# A nanobody against a leucine-rich repeat protein

## The starting interface

The starting design was a 117-residue nanobody set against a leucine-rich repeat-containing domain protein from Rhabditida. Structures and binding effects alike were computed, and none was measured.

Target sequence: MPFSCLPFFACNRQVDMLDRRQCNLQSIPHDIDRNARTLEEMYLDCNHIKDLDKPLFRCRKLKILSLSENEVIRLPSDIAHLTCLEELNLKGNGKYHD

Starting nanobody: EVQLVESGGGLVQPGGSLRLSCAASGGTINSILAGWFRQAPGKEREFVAAIINGGRGIAYADSVKGRFTISADNSKNTAYLQMNSLKPEDTAVYYCAKLNRSGNFDWGQGTLVTVSS

The predicted pose of the binder on its target:
Amino acid sequence: MPFSCLPFFACNRQVDMLDRRQCNLQSIPHDIDRNARTLEEMYLDCNHIKDLDKPLFRCRKLKILSLSENEVIRLPSDIAHLTCLEELNLKGNGKYHD
Amino acid sequence: EVQLVESGGGLVQPGGSLRLSCAASGGTINSILAGWFRQAPGKEREFVAAIINGGRGIAYADSVKGRFTISADNSKNTAYLQMNSLKPEDTAVYYCAKLNRSGNFDWGQGTLVTVSS
């Protein structure tokens, strides 16, 4: 079962990490928009995500994005919005290599 | 681990041009994401431009779009950044970077670009 902070507590907390590994996701969870200004790390490994869409690219402070063992085969040009990115793990996403 | 060596930085007047090079050794420059970042004094490192998807796409930061052009020559294992219409806010150390298979970036040591009137 995925875990998320309750909204009322989240208003007074800095949320800098999201972990939704092995959550049977088919897309980027859009509830990340609540924390786009503060997220620095996002772990989405072992899901069924195919497309990297706009809620992800609003996370301008993101340093680590882990998407191993998903179905992502192309990066959109919107990746340019993740200006702080230090790690992007796409291992096990089919045709993605070096 | 791929070694990346940048060159081409220097002092230039506003409105001028420079061409940066990033020569790769110990592996290919080709990657899902390979390109250029920069760090101005007192600021965090920021993305500038990249060749993505193994050469099938290009991404630019909004601040450089239309002024900078990224390219690569795979036969020379080298990426290039043509910088035109340079502005003082483009002053920074420019780093070449390539995303490796372990999900980390391989970084060059940087080349200084100073745009000054």

Numbering is sequential along each chain rather than following an antibody scheme. Residues cited from 73 to 98 are the target's, and all others the binder's.

In CDR1, Ile32 and Leu33 rested on target Leu75. CDR2 held the same region through Asn53 and reached Ser77 through Ala59, while framework Phe47 covered Ala80 and Thr83. CDR3 ran along the target's Glu86–Leu88 strand, and its Arg101 formed a salt bridge with Asp98. Each trial was compared with the parent sequence, the best design up to that point.

## The loops around Leu75 and Leu88

Trial 1 made the mutation Ser31Asn, at a CDR1 position with no steady target contact. Predicted binding was reduced. The variant could not be placed reliably on the target, and the contacts offered no explanation.

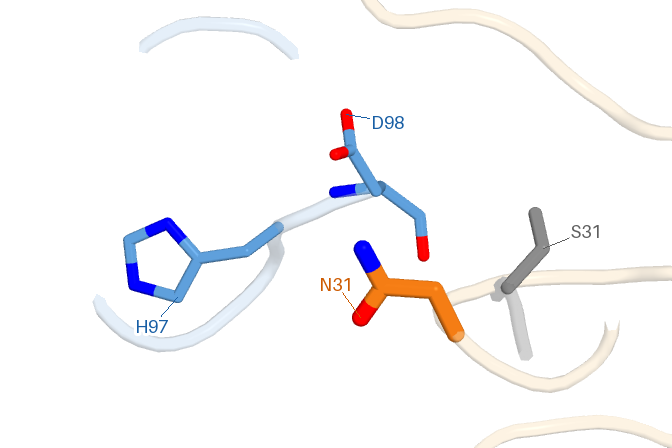
Ser31Asn laid onto the parent pose near His97 and Asp98, with the old side chain gray, the new one orange and target residues blue. In every panel, a dashed line is a polar contact in that particular model; only those that persist from model to model count as bonds in the text.

Trial 2, Asn53Phe, replaced a CDR2 residue that lay against target Arg74 and Leu75 and hydrogen-bonded to the Leu75 backbone. This was predicted to be severely damaging. No dependable pose emerged, perhaps because a phenyl ring is bulkier than the amide and cannot supply its hydrogen bond.

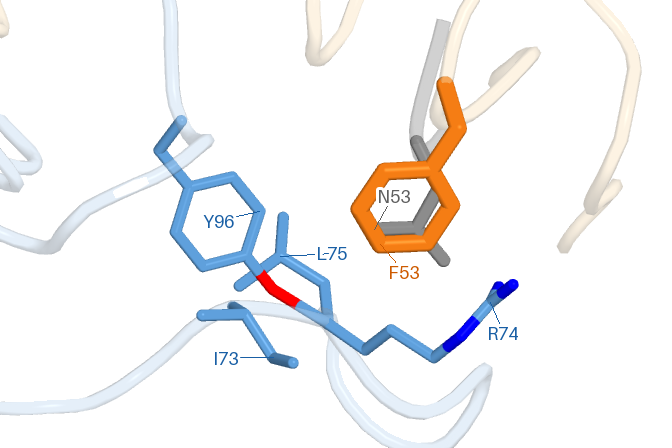
Asn53Phe laid onto the parent pose beside target Arg74, Leu75 and Tyr96.

In trial 3, Gly103Leu added a side chain where the CDR3 backbone was hydrogen-bonded to that of target Leu88. The mutation was predicted to be damaging, and the binder's position became uncertain. Glycine's small size and conformational freedom may have been what let the two backbones meet.

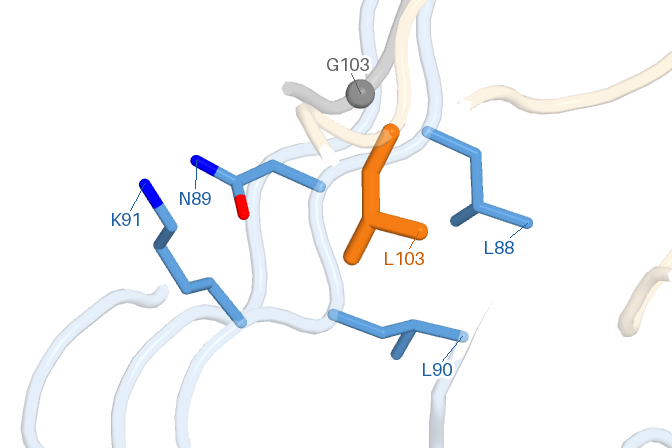
Gly103Leu laid onto the parent pose near target Leu88, Asn89 and Leu90.

Trial 4, Leu33Phe, enlarged a CDR1 side chain resting on target Leu75. It was predicted to be tolerated, with binding essentially unchanged. The ring kept the same contact, suggesting that either hydrophobic side chain could serve. The starting design remained the parent sequence.

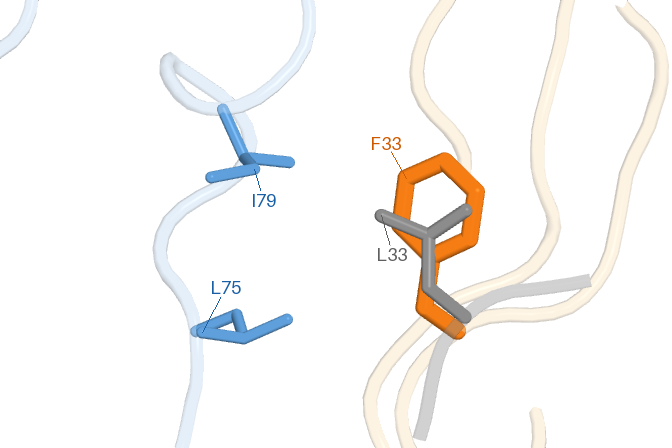
Leu33Phe beside target Leu75 and Ile79.

## The target strand and Tyr96

Trial 5 combined two CDR3 mutations, Ser102Asp and Phe105Trp. The serine had no steady partner, while the phenylalanine lay against target Glu86. Predicted binding was sharply reduced, and no credible pose was found. Either the added charge or the larger ring could have been responsible.

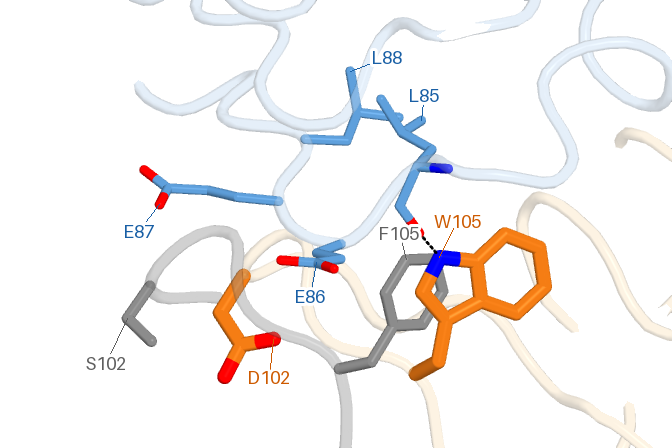
Phe105Trp and Ser102Asp, with target Leu85, Glu86, Glu87 and Leu88.

Trial 6 introduced Gly54Tyr in CDR2, where the glycine made no lasting contact. The mutation was predicted to be advantageous and entered the parent sequence. The new ring settled against target Tyr96, probably burying aromatic surface that glycine could not reach.

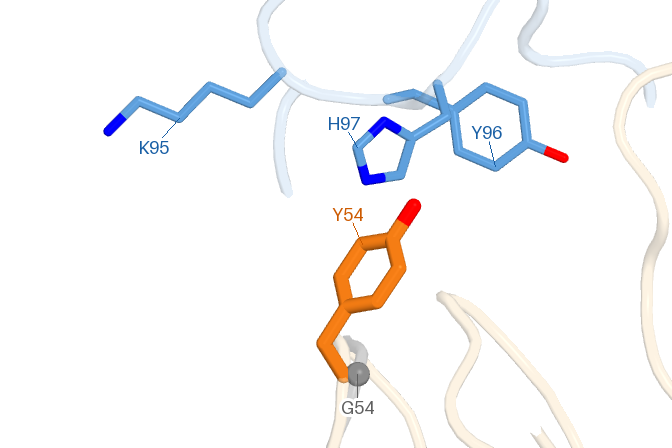
Gly54Tyr near target Lys95, Tyr96 and His97.

Trial 7, Gly103Glu, returned to the glycine paired with the backbone of target Leu88. Predicted binding fell steeply. The glutamate lay against Asn89, but the backbone bond was gone, as was the packing of binder Arg101 against Asp98. With both leucine and glutamate disfavored, the difficulty seemed to lie in having a sizeable side chain here.

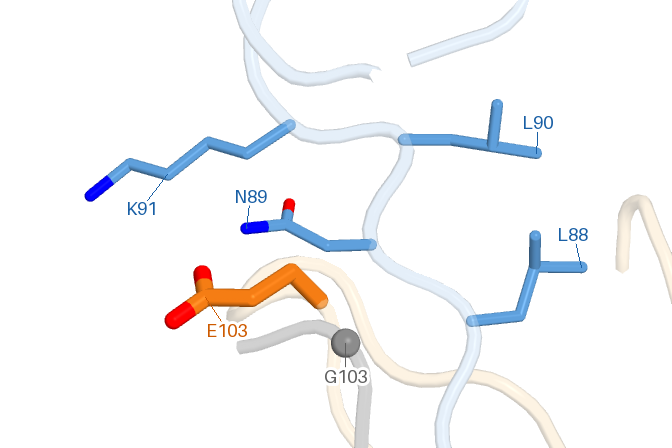
Gly103Glu alongside target Leu88, Asn89 and Lys91.

Trial 8 paired Ile32Pro with Ser102Asp. The isoleucine touched a hydrophobic cluster of target Leu75, Leu90 and Tyr96, and the serine now grazed Asn89. The pair was predicted to be highly damaging. The binder adopted a different pose, with Pro32 against Ser77 and Asp102 making a backbone hydrogen bond to Arg74. These contacts evidently did not replace the original arrangement.

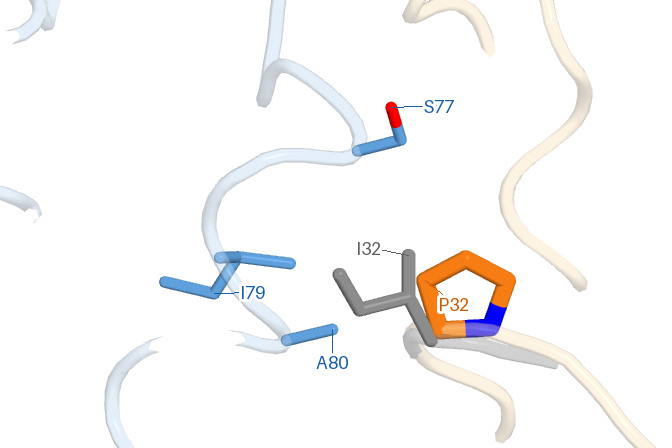
Ile32Pro near target Ser77, Ile79 and Ala80, with the old binder laid onto the new pose.

In trial 9, Ile32Pro came with Arg101Gln, altering both that hydrophobic contact and the residue salt-bridged to target Asp98. Predicted binding was greatly reduced, and the pose was unresolved. Proline, which restricts the backbone and lacks an amide hydrogen, may have distorted CDR1, but it was never tested alone.

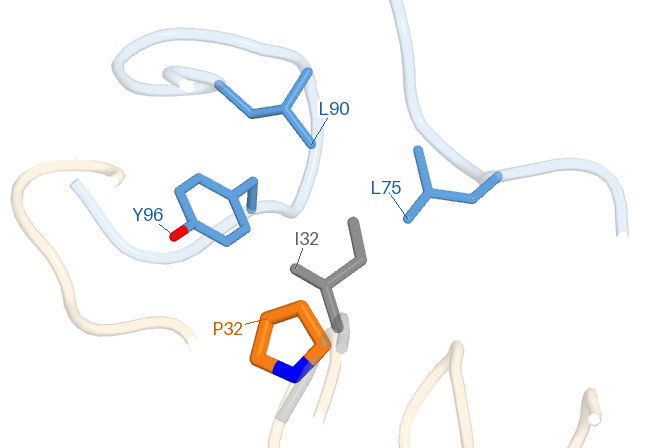
Ile32Pro laid onto the parent pose by target Leu75, Leu90 and Tyr96.

## From the hydrophobic cluster to Glu87

Trial 10 joined Ile32Ala, again at the Leu75, Leu90 and Tyr96 cluster, with Ile58Thr, at a CDR2 residue that only brushed target Ser77. Predicted binding was improved, and both mutations were carried forward. Ala32 retained only the Tyr96 contact, while Thr58 remained at the fringe of Ser77. A large side chain at 32 thus appeared dispensable, although the contacts did not explain the gain or assign it to either mutation.

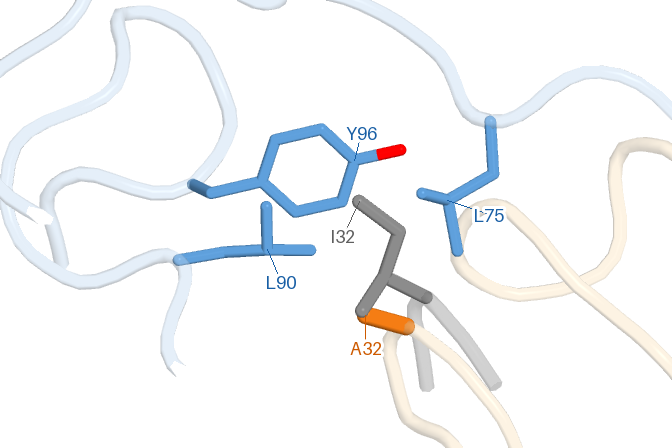
Ile32Ala facing target Leu75, Leu90 and Tyr96.

Trial 11, Asn30Ser, shortened a CDR1 residue with no regular partner on the target. The change was predicted to be very damaging and left no trustworthy pose. No lost side-chain contact accounted for this, though the asparagine may have supported the loop's shape.

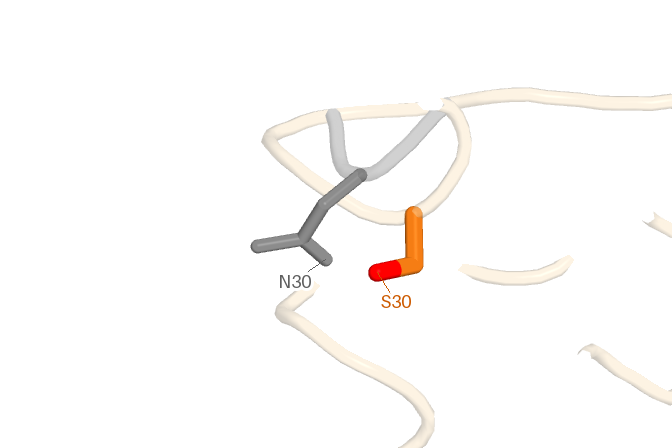
Asn30Ser laid onto the parent pose, with no target residue close enough to be drawn.

Trial 12 placed Asn104Pro in CDR3, where the asparagine skimmed target Glu87. This was predicted to be advantageous, and the variant became the parent sequence. Pro104 packed against Glu87, binder Phe37 and Phe105 reached Leu85, and Phe105 gained a backbone hydrogen bond with Glu86. The proline plausibly held the loop in a shape that matched the target strand.

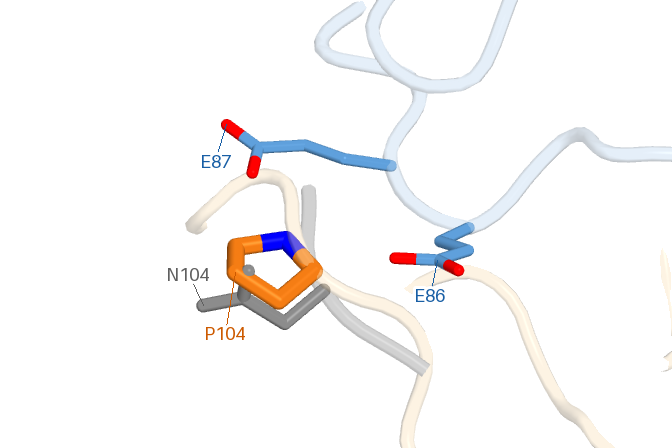
Asn104Pro next to target Glu86 and Glu87.

Trial 13 combined Asn30Met, at the noncontacting CDR1 position, with Phe105Pro. The phenylalanine by then covered target Leu85, Glu86 and Leu88 and shared a backbone bond with Glu86. Predicted binding dropped heavily, and the complex could not be modelled with confidence. Proline removed both the aromatic ring and the backbone NH, a plausible cost, but losing Asn30 had already been harmful by itself.

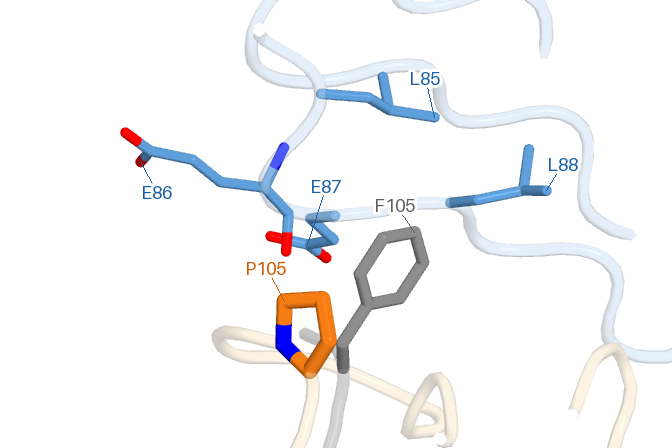
Phe105Pro with target Leu85, Glu86, Glu87 and Leu88.

Trial 14, Ile52Gly, removed a CDR2 side chain in light contact with target Leu75, Pro76, Ser77 and Ile79. A large reduction in binding was predicted, with no settled pose. The isoleucine may have filled space and braced the loop more than its faint contacts implied.

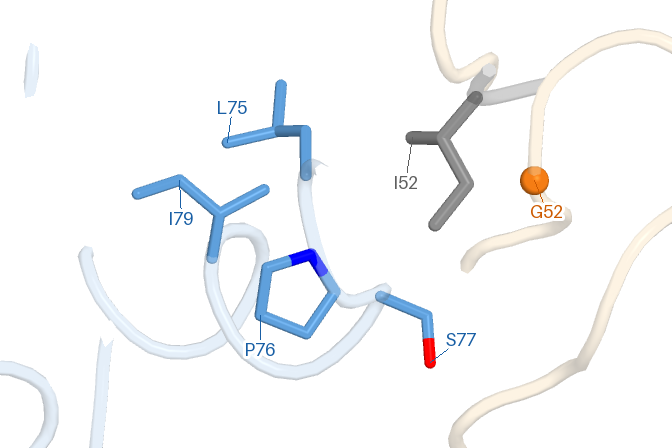
Ile52Gly near target Leu75, Pro76, Ser77 and Ile79.

## The surface from Leu88 to Tyr96

Trial 15 enlarged two small residues through Ala32Leu and Gly103Lys. The alanine touched target Tyr96, and the glycine paired with the Leu88 backbone. Together the mutations were predicted to be strongly damaging. The pose shifted, leaving Leu32 against Glu86 and Glu87 and Lys103 just reaching Ala80. Binder Phe37, Tyr54 and Pro104 lost their respective contacts with Leu85, Tyr96 and Glu87. The result fitted a need for glycine at 103, without isolating it.

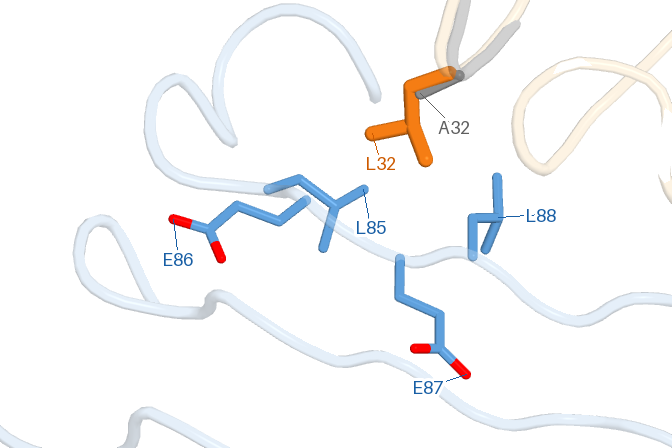
Ala32Leu near target Leu85 to Leu88, with the old binder laid onto the new pose.

Trial 16 tested Ser102Asp alone, replacing the serine that grazed target Asn89. Predicted binding was much reduced. The aspartate formed a salt bridge with Lys91, but binder Ala32 lost Tyr96 and Phe37 lost Leu85. The ion pair apparently came at the expense of packing elsewhere, and this mutation may also have contributed in trials 5 and 8.

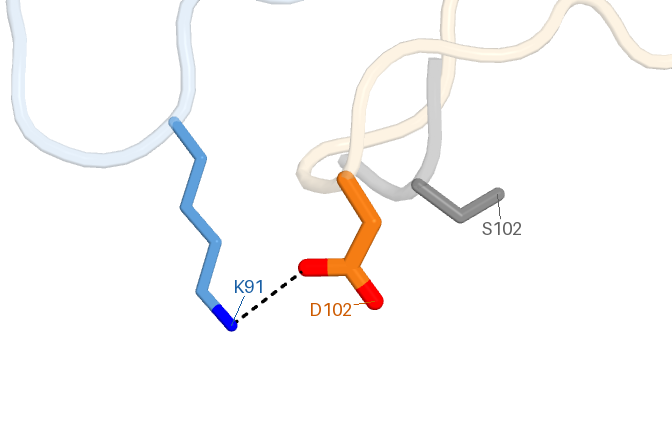
Ser102Asp beside target Lys91.

In trial 17, Asn100Ile changed a CDR3 residue in marginal contact with target Leu88. It was predicted to be markedly damaging. Ile100 reached Leu88, Leu90 and Tyr96, and Gly103 gained a backbone hydrogen bond to Glu87. However, the pose shifted, separating binder Ala32 from Tyr96, Leu33 from Leu75 and Phe37 from Leu85. A good local hydrophobic match seemed to have displaced the wider interface.

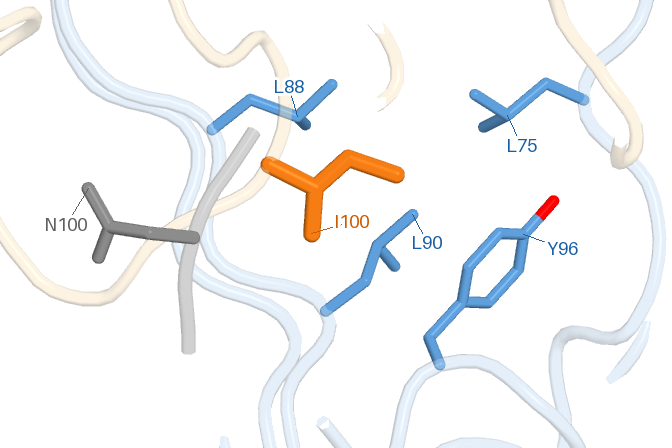
Asn100Ile among target Leu75, Leu88, Leu90 and Tyr96, with the old binder laid onto the new pose.

Trial 18 brought Leu99Val and Arg101Gln together in CDR3. The leucine rested on target Leu88, while the arginine by this stage only skirted Asn89 and Lys91. Predicted binding was improved, and both were kept. Val99 retained Leu88, and Gln101 lay against Lys91 and formed a backbone hydrogen bond with Leu90. Binder Ile52 closed onto Leu75 and Ile79, and Asn53 onto Tyr96, although Leu33 lost Leu75, Phe37 lost Leu85 and Phe105 lost Leu88. A smaller residue at 99 or the removal of positive charge near Lys91 may have allowed a closer fit, but their effects were not separated.

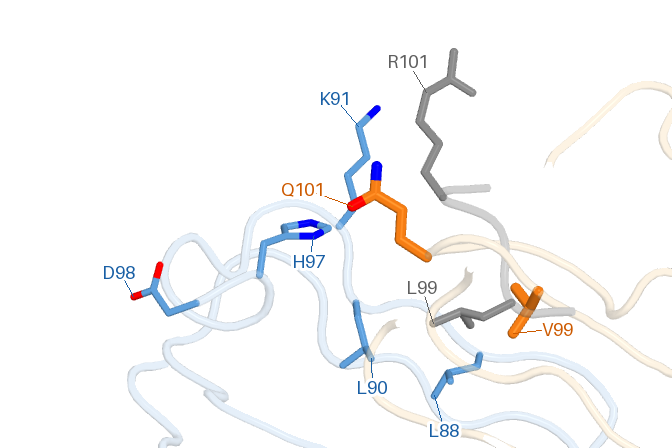
Arg101Gln and Leu99Val, with target Leu88, Leu90, Lys91, His97 and Asp98.

## The assembled interface

The best design, from trial 18, carried Ile32Ala, Gly54Tyr, Ile58Thr, Leu99Val, Arg101Gln and Asn104Pro. Its predicted binding was far better than that of the starting design, and its interface was modelled with confidence.

Final nanobody: EVQLVESGGGLVQPGGSLRLSCAASGGTINSALAGWFRQAPGKEREFVAAIINYGRGTAYADSVKGRFTISADNSKNTAYLQMNSLKPEDTAVYYCAKVNQSGPFDWGQGTLVTVSS

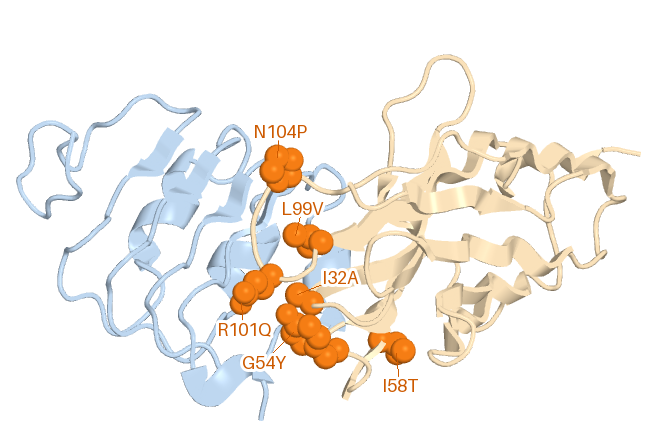
The final complex, with the target pale blue, the binder pale orange and side chains that differ from the start as orange spheres.

## What the target favored

The predictions favored a CDR3 whose backbone followed the target strand, with hydrogen bonds from Phe105 to Glu86, Gly103 to Leu88 and Gln101 to Leu90. Glycine suited position 103, proline 104 and an aromatic ring 105, with valine at 99 and neutral polar residues from 100 to 102. The framework completed this side, with Arg45 salt-bridged to Glu86, Trp107 against the same residue and Phe47 over Ala80 and Thr83.

Around target Leu75 and Tyr96, the predictions favored hydrophobic Ile52, hydrogen-bonding Asn53 and aromatic Tyr54, with a small alanine sufficient at 32. They argued against side chains at 103, a bulky ring at 53, glycine at 52, isoleucine at 100 and aspartate at 102. Proline at 32 or 105 was also suspect, though tested only in pairs, and Asn30 and Ser31 were best retained despite lacking steady contacts. A new salt bridge or hydrophobic contact was not enough to improve predicted binding when it unsettled the rest of the interface.